# Reading a Binding Site Step by Step: A Minibinder for a Copper-Ion-Binding Protein

Target, a copper-ion-binding protein from Alcaligenaceae (possibly one domain of it): MQEKFVRVEGMTCNNCVKHVSEALSEIAGVESVDVSLDKAGATIRSAGDIDIEVIRTALDEAGYDLVD
Starting binder, a minibinder of 91 residues: SEEEEEELIEMLEELVEEVEEFRDDPDVINTKIARFGSRLRRYLRAHRLARRARERLRELIEEMLRRLGEIYGEESDLYAMAQDALRMVDQ

The predicted pose of the binder on its target:
Amino acid sequence: MQEKFVRVEGMTCNNCVKHVSEALSEIAGVESVDVSLDKAGATIRSAGDIDIEVIRTALDEAGYDLVD
Amino acid sequence: SEEEEEELIEMLEELVEEVEEFRDDPDVINTKIARFGSRLRRYLRAHRLARRARERLRELIEEMLRRLGEIYGEESDLYAMAQDALRMVDQ
């Protein structure tokens, strides 16, 4: 079980949190996602390692930016 | 560049009309506003807006705010997202 926190730019409201959570939860291998406006990011729990570029692509398609 | 600024303007012109077209589907509008915000933010990291582009984008975002306020209310999440875009243009 792995846990990774990624910073996400562009989240300004609770509806944004919903969309980011949905986008990340659809990634194969992701078991849960906790999105935080306060921390400006998301905690992703997964069975195995998730390629950061897969996370970036999912966020980009939803209209958000992964912060490197 | 002037071309990239015109693309931002065209994207926003379409979005303003789509607010009415997709008024019954706020999740679609959410995604479209988020994508515009992402494009604008990326542009502003690398460039300054030319005066004319800044003025046009401001005008369009203000029209979008008017429409979002009418449809969803000024307290709505969609309105707040558009206000964030306006703040980016004004900085």

The target surface in question combines helix residues N14, N15, C16, K18, H19, D60, E61 and A62 with loop residues E9, G10, T12, C13, G63, Y64 and D65. It offers several acids, some polar groups, two cysteines and a tyrosine. In proteins of this kind, a cysteine pair like C13 and C16 typically holds the copper ion.

Every structure and every binding outcome below is computed; none is measured. The starting binder is the first working design, and the model finds no reliable arrangement for it on the target. Each step applies one or two substitutions to the working design, which changes only when a step improves on it.

Step 1. Any binding benefit from D77S/M81V?
Prediction: None. It's a liability, and the working design stays as it was. Both binder residues sit in helix 4. D77S removes a negative charge, and M81V shortens a greasy side chain. Neither version has a pose firm enough to show what these residues touch, so the contacts cannot explain the loss.

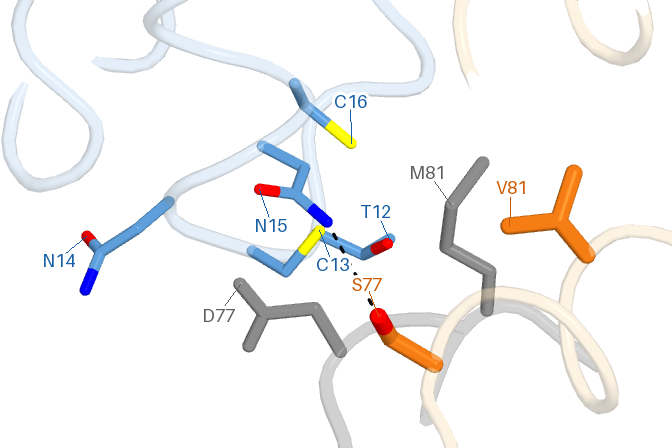
Close-up of D77S and M81V, with the old side chains gray, the new ones orange, and target residues T12, C13, N14, N15 and C16 blue. In every panel, a dashed line is a polar contact in that particular model; a bond that most other predictions lack is treated as absent in the text.

Step 2. What would you expect if S76A/M81Q were applied to the binder and then tested against the target?
Prediction: Expect weaker binding, likely; the working design is kept. S76 lies in the loop just before helix 4, and M81 lies within that helix. One substitution removes a hydroxyl, and the other swaps a greasy chain for a polar one. Without a trustworthy pose before or after, the cause stays open.

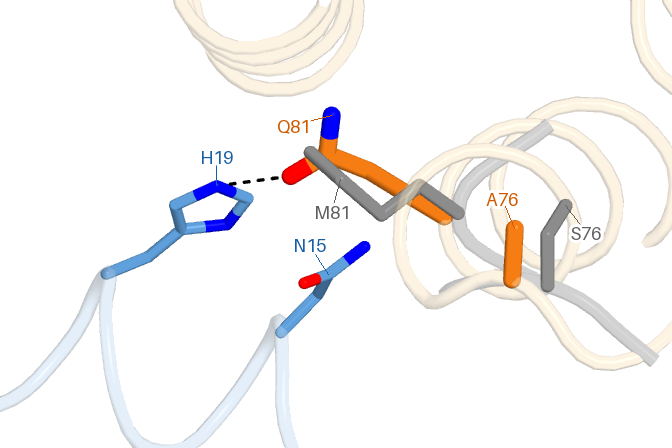
Close-up of S76A and M81Q, the old binder laid onto the new pose, with target residues N15 and H19.

Step 3. In a hypothetical where the working design acquires R35Y, which direction would binding move?
Prediction: Downward, most likely, so R35 stays. This helix 2 position trades a long, positively charged side chain for an aromatic, uncharged one. The target has acids nearby, so the lost charge may matter, but that is only an inference: no dependable contacts are modelled for either version.

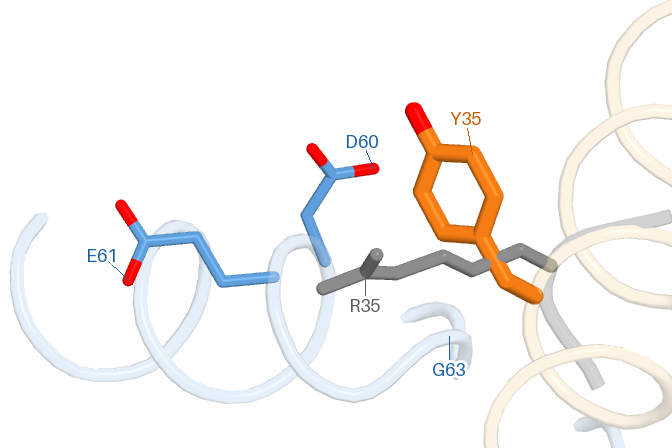
Close-up of R35Y, with target residues D60, E61 and G63.

Step 4. Any binding benefit from R42K/D77N?
Prediction: None. It's a liability, and neither substitution is carried forward. R42K, in helix 2, keeps a positive charge; D77N, in helix 4, gives up a negative one. The two were made together and no clear pose exists on either side, so the blame cannot be divided.

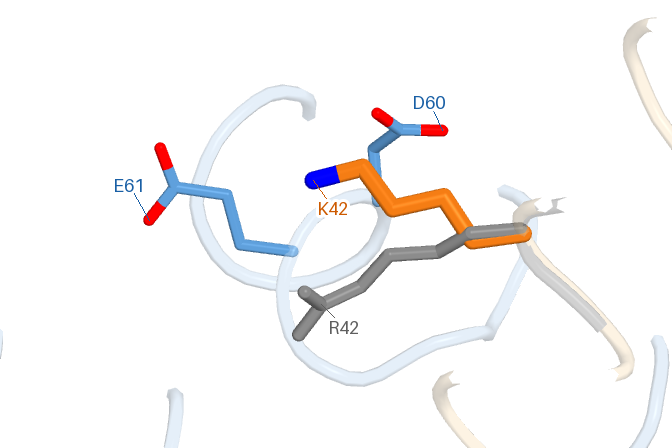
Close-up of R42K, the old binder laid onto the new pose, with target residues D60 and E61.

Step 5. What would you expect if A34G were applied to the binder and then tested against the target?
Prediction: Expect weaker binding, probably; A34 remains. The substitution removes a single methyl group from helix 2. Glycine generally makes helices more flexible, which may contribute here, though the model offers no settled contacts to test that idea.

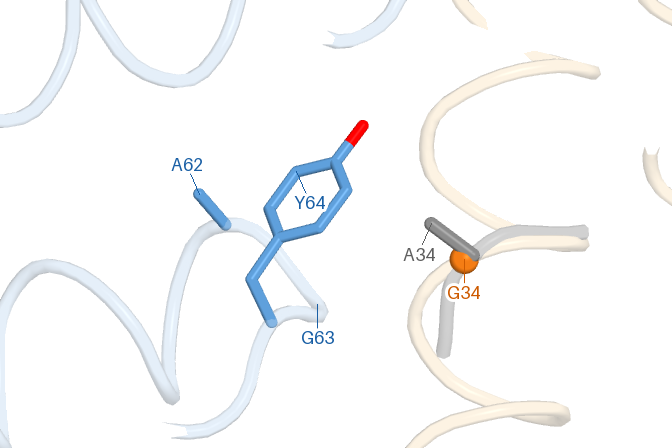
Close-up of A34G, with target residues A62, G63 and Y64.

Step 6. In a hypothetical where the working design acquires R42M/R45G, which direction would binding move?
Prediction: Downward, most likely, and the working design is unchanged. Both positions are in helix 2, and both lose a positive charge. Against a target surface with several acids, that loss is a plausible reason, but no reliable contacts confirm it.

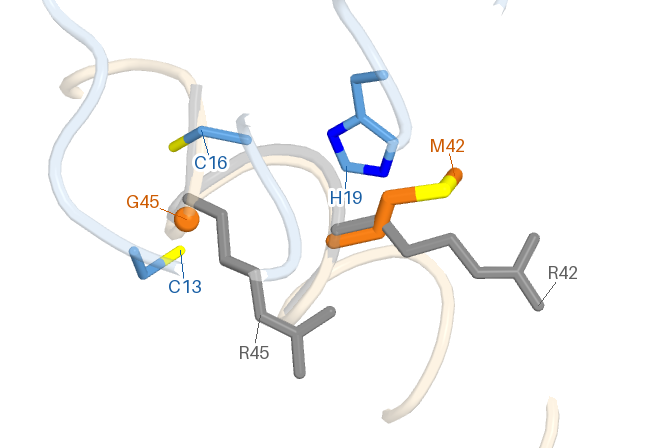
Close-up of R42M and R45G, the old binder laid onto the new pose, with target residues C13, C16 and H19.

Step 7. Any binding benefit from R41Q/D84N?
Prediction: None. It's a liability, so both original residues stay. R41Q removes a positive charge from helix 2, and D84N a negative one from helix 4. Both replacements remain polar. The interface is still too uncertain to say which change matters, or why.

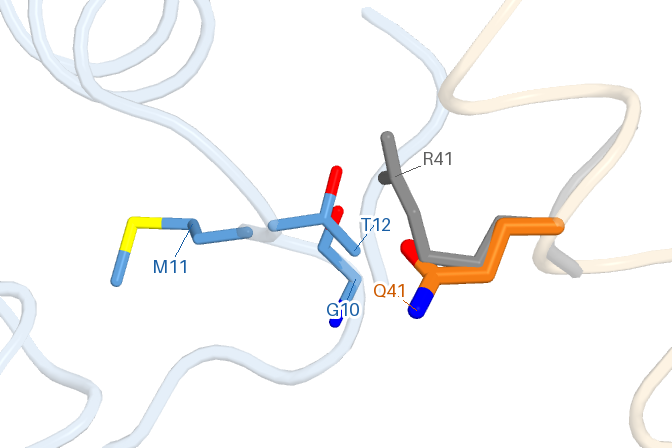
Close-up of R41Q, the old binder laid onto the new pose, with target residues G10, M11 and T12.

Step 8. What would you expect if N30H were applied to the binder and then tested against the target?
Prediction: Expect much stronger binding, probably; N30H joins the working design. N30, in helix 2, had no dependable contacts. H30 is modelled against the target's N15, C16 and H19, with a hydrogen bond to Y64. Histidine's ring offers both a flat surface and polar atoms, which likely suits this mixed patch.

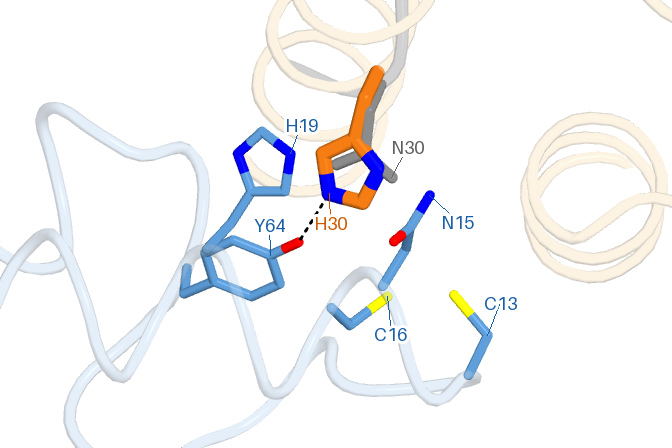
Close-up of N30H, with target residues C13, N15, C16, H19 and Y64.

Step 9. In a hypothetical where the working design acquires H30S/D84T, which direction would binding move?
Prediction: Downward, most likely, and by a wide margin; both substitutions are dropped. H30 loses its contacts with N15, C16, H19 and Y64, while D84, in helix 4, loses its touch on T12. No firm pose remains. Serine is polar but has no ring, a likely handicap, although D84T may share the blame.

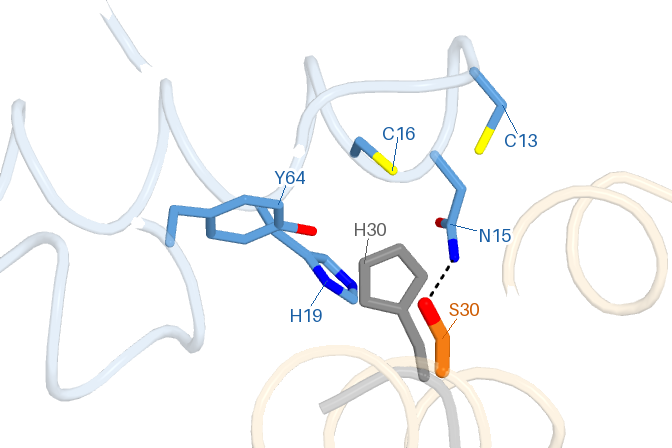
Close-up of H30S, with target residues C13, N15, C16, H19 and Y64.

Step 10. Any binding benefit from R35H/R42K?
Prediction: None. It's a liability, and the working design keeps both arginines. H35 retains the hydrogen bond to the backbone of the target's E61 and also lies against G63. K42 holds its salt bridge with D65 but loses the one R42 made with D60. That lost charge pairing may explain the drop.

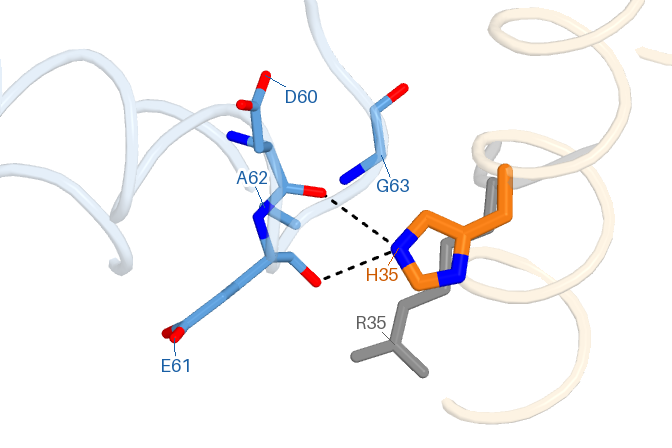
Close-up of R35H, with target residues D60, E61, A62 and G63.

Step 11. What would you expect if H30L/R41K were applied to the binder and then tested against the target?
Prediction: Expect far weaker binding, likely; neither substitution is kept. H30 gives up its contacts with N15, C16, H19 and Y64. R41, also in helix 2, gives up its place against E9 and its salt bridge with D65. Leucine's side chain cannot hydrogen-bond to Y64, a probable factor, but R41K changed alongside it.

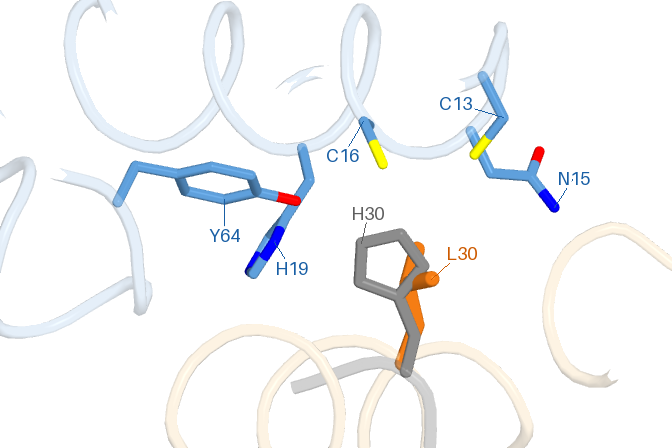
Close-up of H30L, with target residues C13, N15, C16, H19 and Y64.

Step 12. In a hypothetical where the working design acquires R35K/R41L, which direction would binding move?
Prediction: Downward, most likely, and steeply; the working design stands. R35 had bonded to the backbone of E61, and R41 had paired with D65 while resting on E9. The new version has no dependable pose. Leucine cannot form a salt bridge, which probably hurts, but the part played by R35K is unknown.

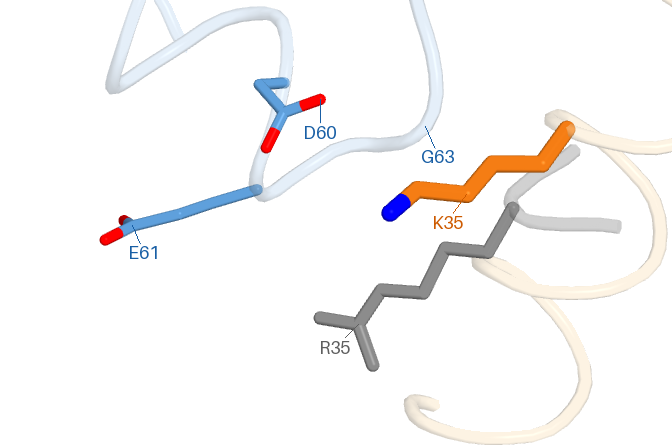
Close-up of R35K, with target residues D60, E61 and G63.

Step 13. Any binding benefit from R45M/D77S?
Prediction: None. It's a serious liability, and both substitutions are discarded. R45, in helix 2, had a salt bridge with the target's E9. D77, in helix 4, had touched C13 and N15 and hydrogen-bonded to the backbone of N15. Both replacements are uncharged, so E9 probably loses its partner; the two effects cannot be separated.

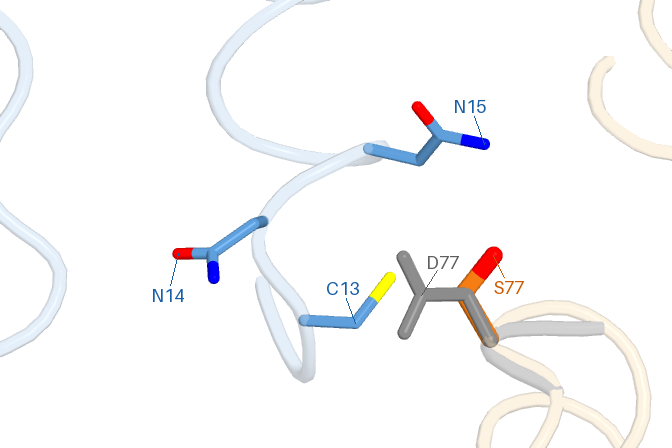
Close-up of D77S, the variant laid onto the earlier design's pose, with target residues C13, N14 and N15.

Step 14. What would you expect if G37R/L57M were applied to the binder and then tested against the target?
Prediction: Expect stronger binding, probably; both substitutions join the working design. G37, in helix 2, had no lasting target contact, whereas R37 hydrogen-bonds to T12 and to the backbone of G10. Position 57, in helix 3, has no lasting contact before or after. Elsewhere, D77 gains a hydrogen bond to N15 and D84 loses its touch on T12. The new arginine bonds are a likely reason, though no step tests G37R alone.

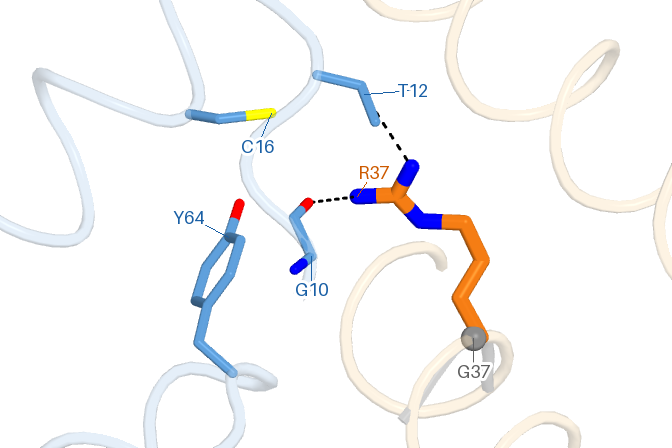
Close-up of G37R, with target residues G10, T12, C16 and Y64.

Step 15. In a hypothetical where the working design acquires R35N/D77M, which direction would binding move?
Prediction: Downward, most likely, by a large amount; R35 and D77 stay. R35 had bonded to the backbone of E61 and lain against G63. D77 had touched C13 and N15, with hydrogen bonds to N15 and its backbone. None of this survives in a reliable pose. Methionine lacks aspartate's charge and polarity, which may be part of the cause.

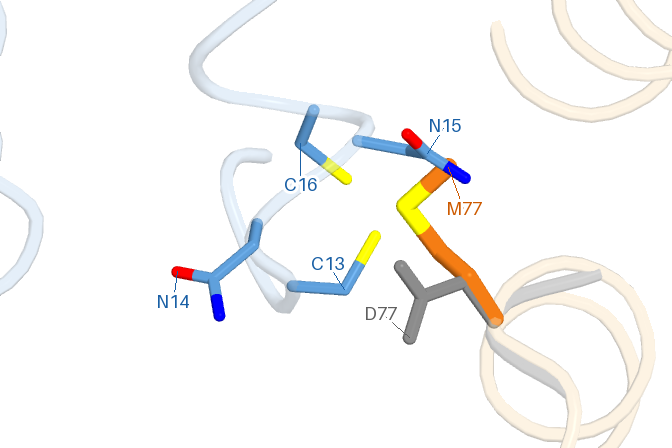
Close-up of D77M, the variant laid onto the earlier design's pose, with target residues C13, N14, N15 and C16.

Step 16. Any binding benefit from R37F/D77F?
Prediction: None. It's a severe liability, and the working design is unchanged. R37 loses its hydrogen bonds to T12 and the G10 backbone; D77 loses its contacts with C13 and N15. Phenylalanine's side chain cannot replace such hydrogen bonds, a probable reason, though the share of each position is unclear.

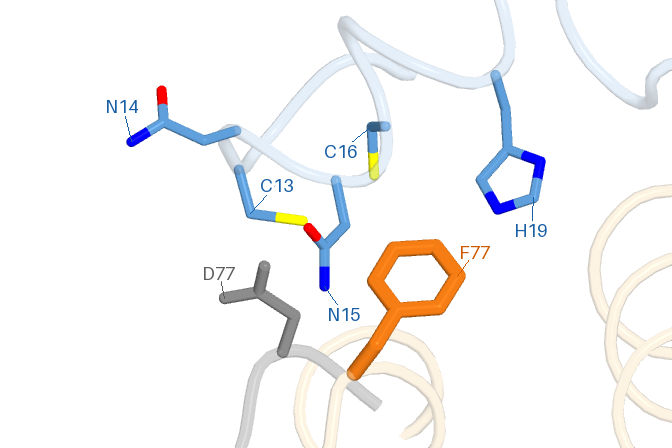
Close-up of D77F, with target residues C13, N14, N15, C16 and H19.

Step 17. What would you expect if A34G/R41F were applied to the binder and then tested against the target?
Prediction: Expect far weaker binding, likely; neither is carried forward. A34 had nestled against G63 and Y64, and R41 had rested on E9 and paired with D65. No settled pose remains. Phenylalanine has no charge to offer D65, which probably contributes, alongside any effect of A34G.

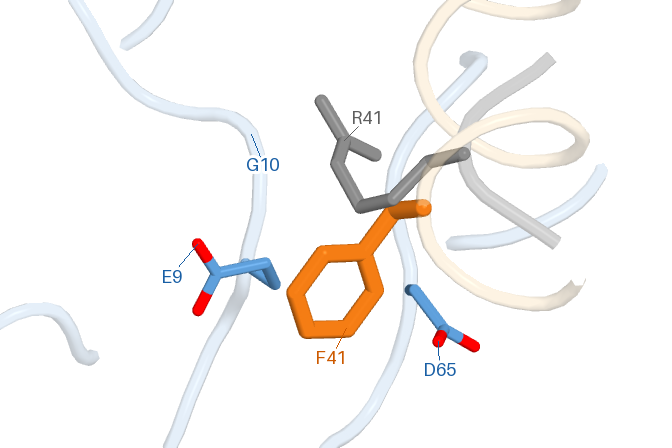
Close-up of R41F, with target residues E9, G10 and D65.

Step 18. In a hypothetical where the working design acquires A34Q/R35Y, which direction would binding move?
Prediction: Downward, most likely, and sharply; A34 and R35 remain. A34's contacts with G63 and Y64 vanish, as do R35's with G63 and the E61 backbone. Glutamine is much larger than alanine and may not fit the same space, but R35Y could equally be responsible.

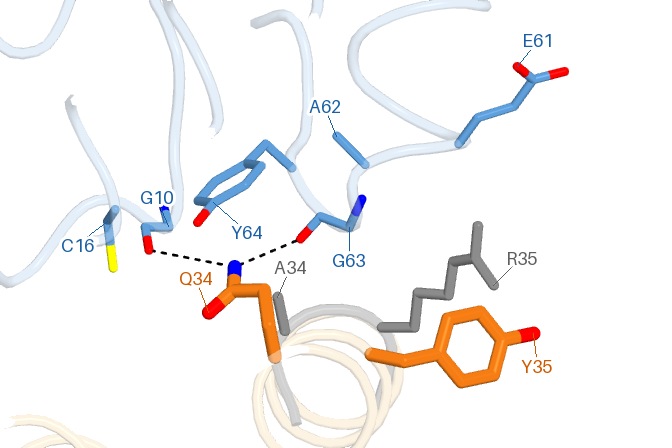
Close-up of A34Q and R35Y, with target residues G10, C16, E61, A62, G63 and Y64.

Step 19. Any binding benefit from R35V/D77E?
Prediction: None. It's a liability, and both substitutions are rejected. V35 still touches G63 but loses the hydrogen bond to the E61 backbone, which valine's side chain cannot make; this may explain the drop. E77 keeps all of D77's contacts with C13 and N15. Elsewhere, T31 gains contact with A62, while M81 loses C13 and C16.

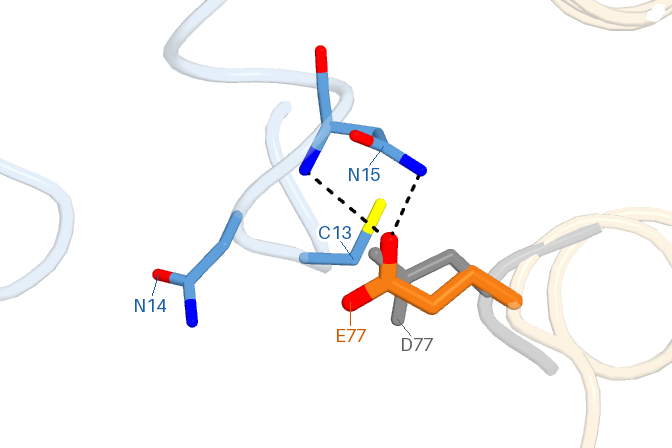
Close-up of D77E, with target residues C13, N14 and N15.

The best design overall is the working design from step 14: the starting binder plus N30H, G37R and L57M. Its binding is predicted to be far stronger than the starting binder's, with a confident modelled interface.

Final design: SEEEEEELIEMLEELVEEVEEFRDDPDVIHTKIARFRSRLRRYLRAHRLARRARERMRELIEEMLRRLGEIYGEESDLYAMAQDALRMVDQ

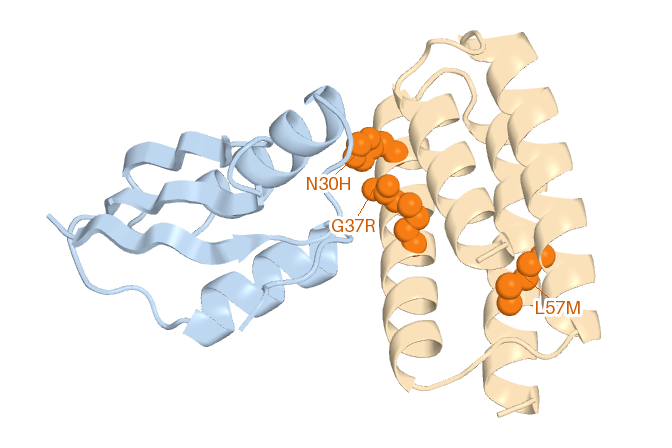
The whole final complex, with the target pale blue, the binder pale orange, and side chains that differ from the start shown as orange spheres.

What does this target want from a binder? The predictions favor a helix 2 that carries most of the interface, supported by helix 4. At position 30 they favor histidine, whose ring meets N15, C16 and H19 while bonding to Y64; asparagine, serine and leucine all fare worse, and only the asparagine comparison is free of a partner substitution.

Beside G63 and Y64, position 34 favors small alanine over both glycine and glutamine. Arginine is favored at 35, where tyrosine, histidine, lysine, asparagine and valine all rank lower, though only tyrosine was tried alone. Arginines at 41, 42 and 45 face the acids E9, D60 and D65. Every replacement there accompanies a loss, including lysine at 41 and 42, but always with a second substitution. Arginine at 37 looks helpful near G10 and T12, with its credit shared with L57M.

On helix 4, aspartate at 77 is favored beside C13 and N15. Even glutamate, which keeps the contacts, comes with a loss, though R35V came with it. Methionine at 81 touches C13 and C16, and neither valine nor glutamine improves on it in paired steps. D27, which pairs with K18 and meets H19, and S38, which bonds to D65, were never varied, so their importance is untested.

The predictions advise against removing charge from the arginines that face the acids, placing greasy side chains at 30 or 77, or changing the size of the residue at 34.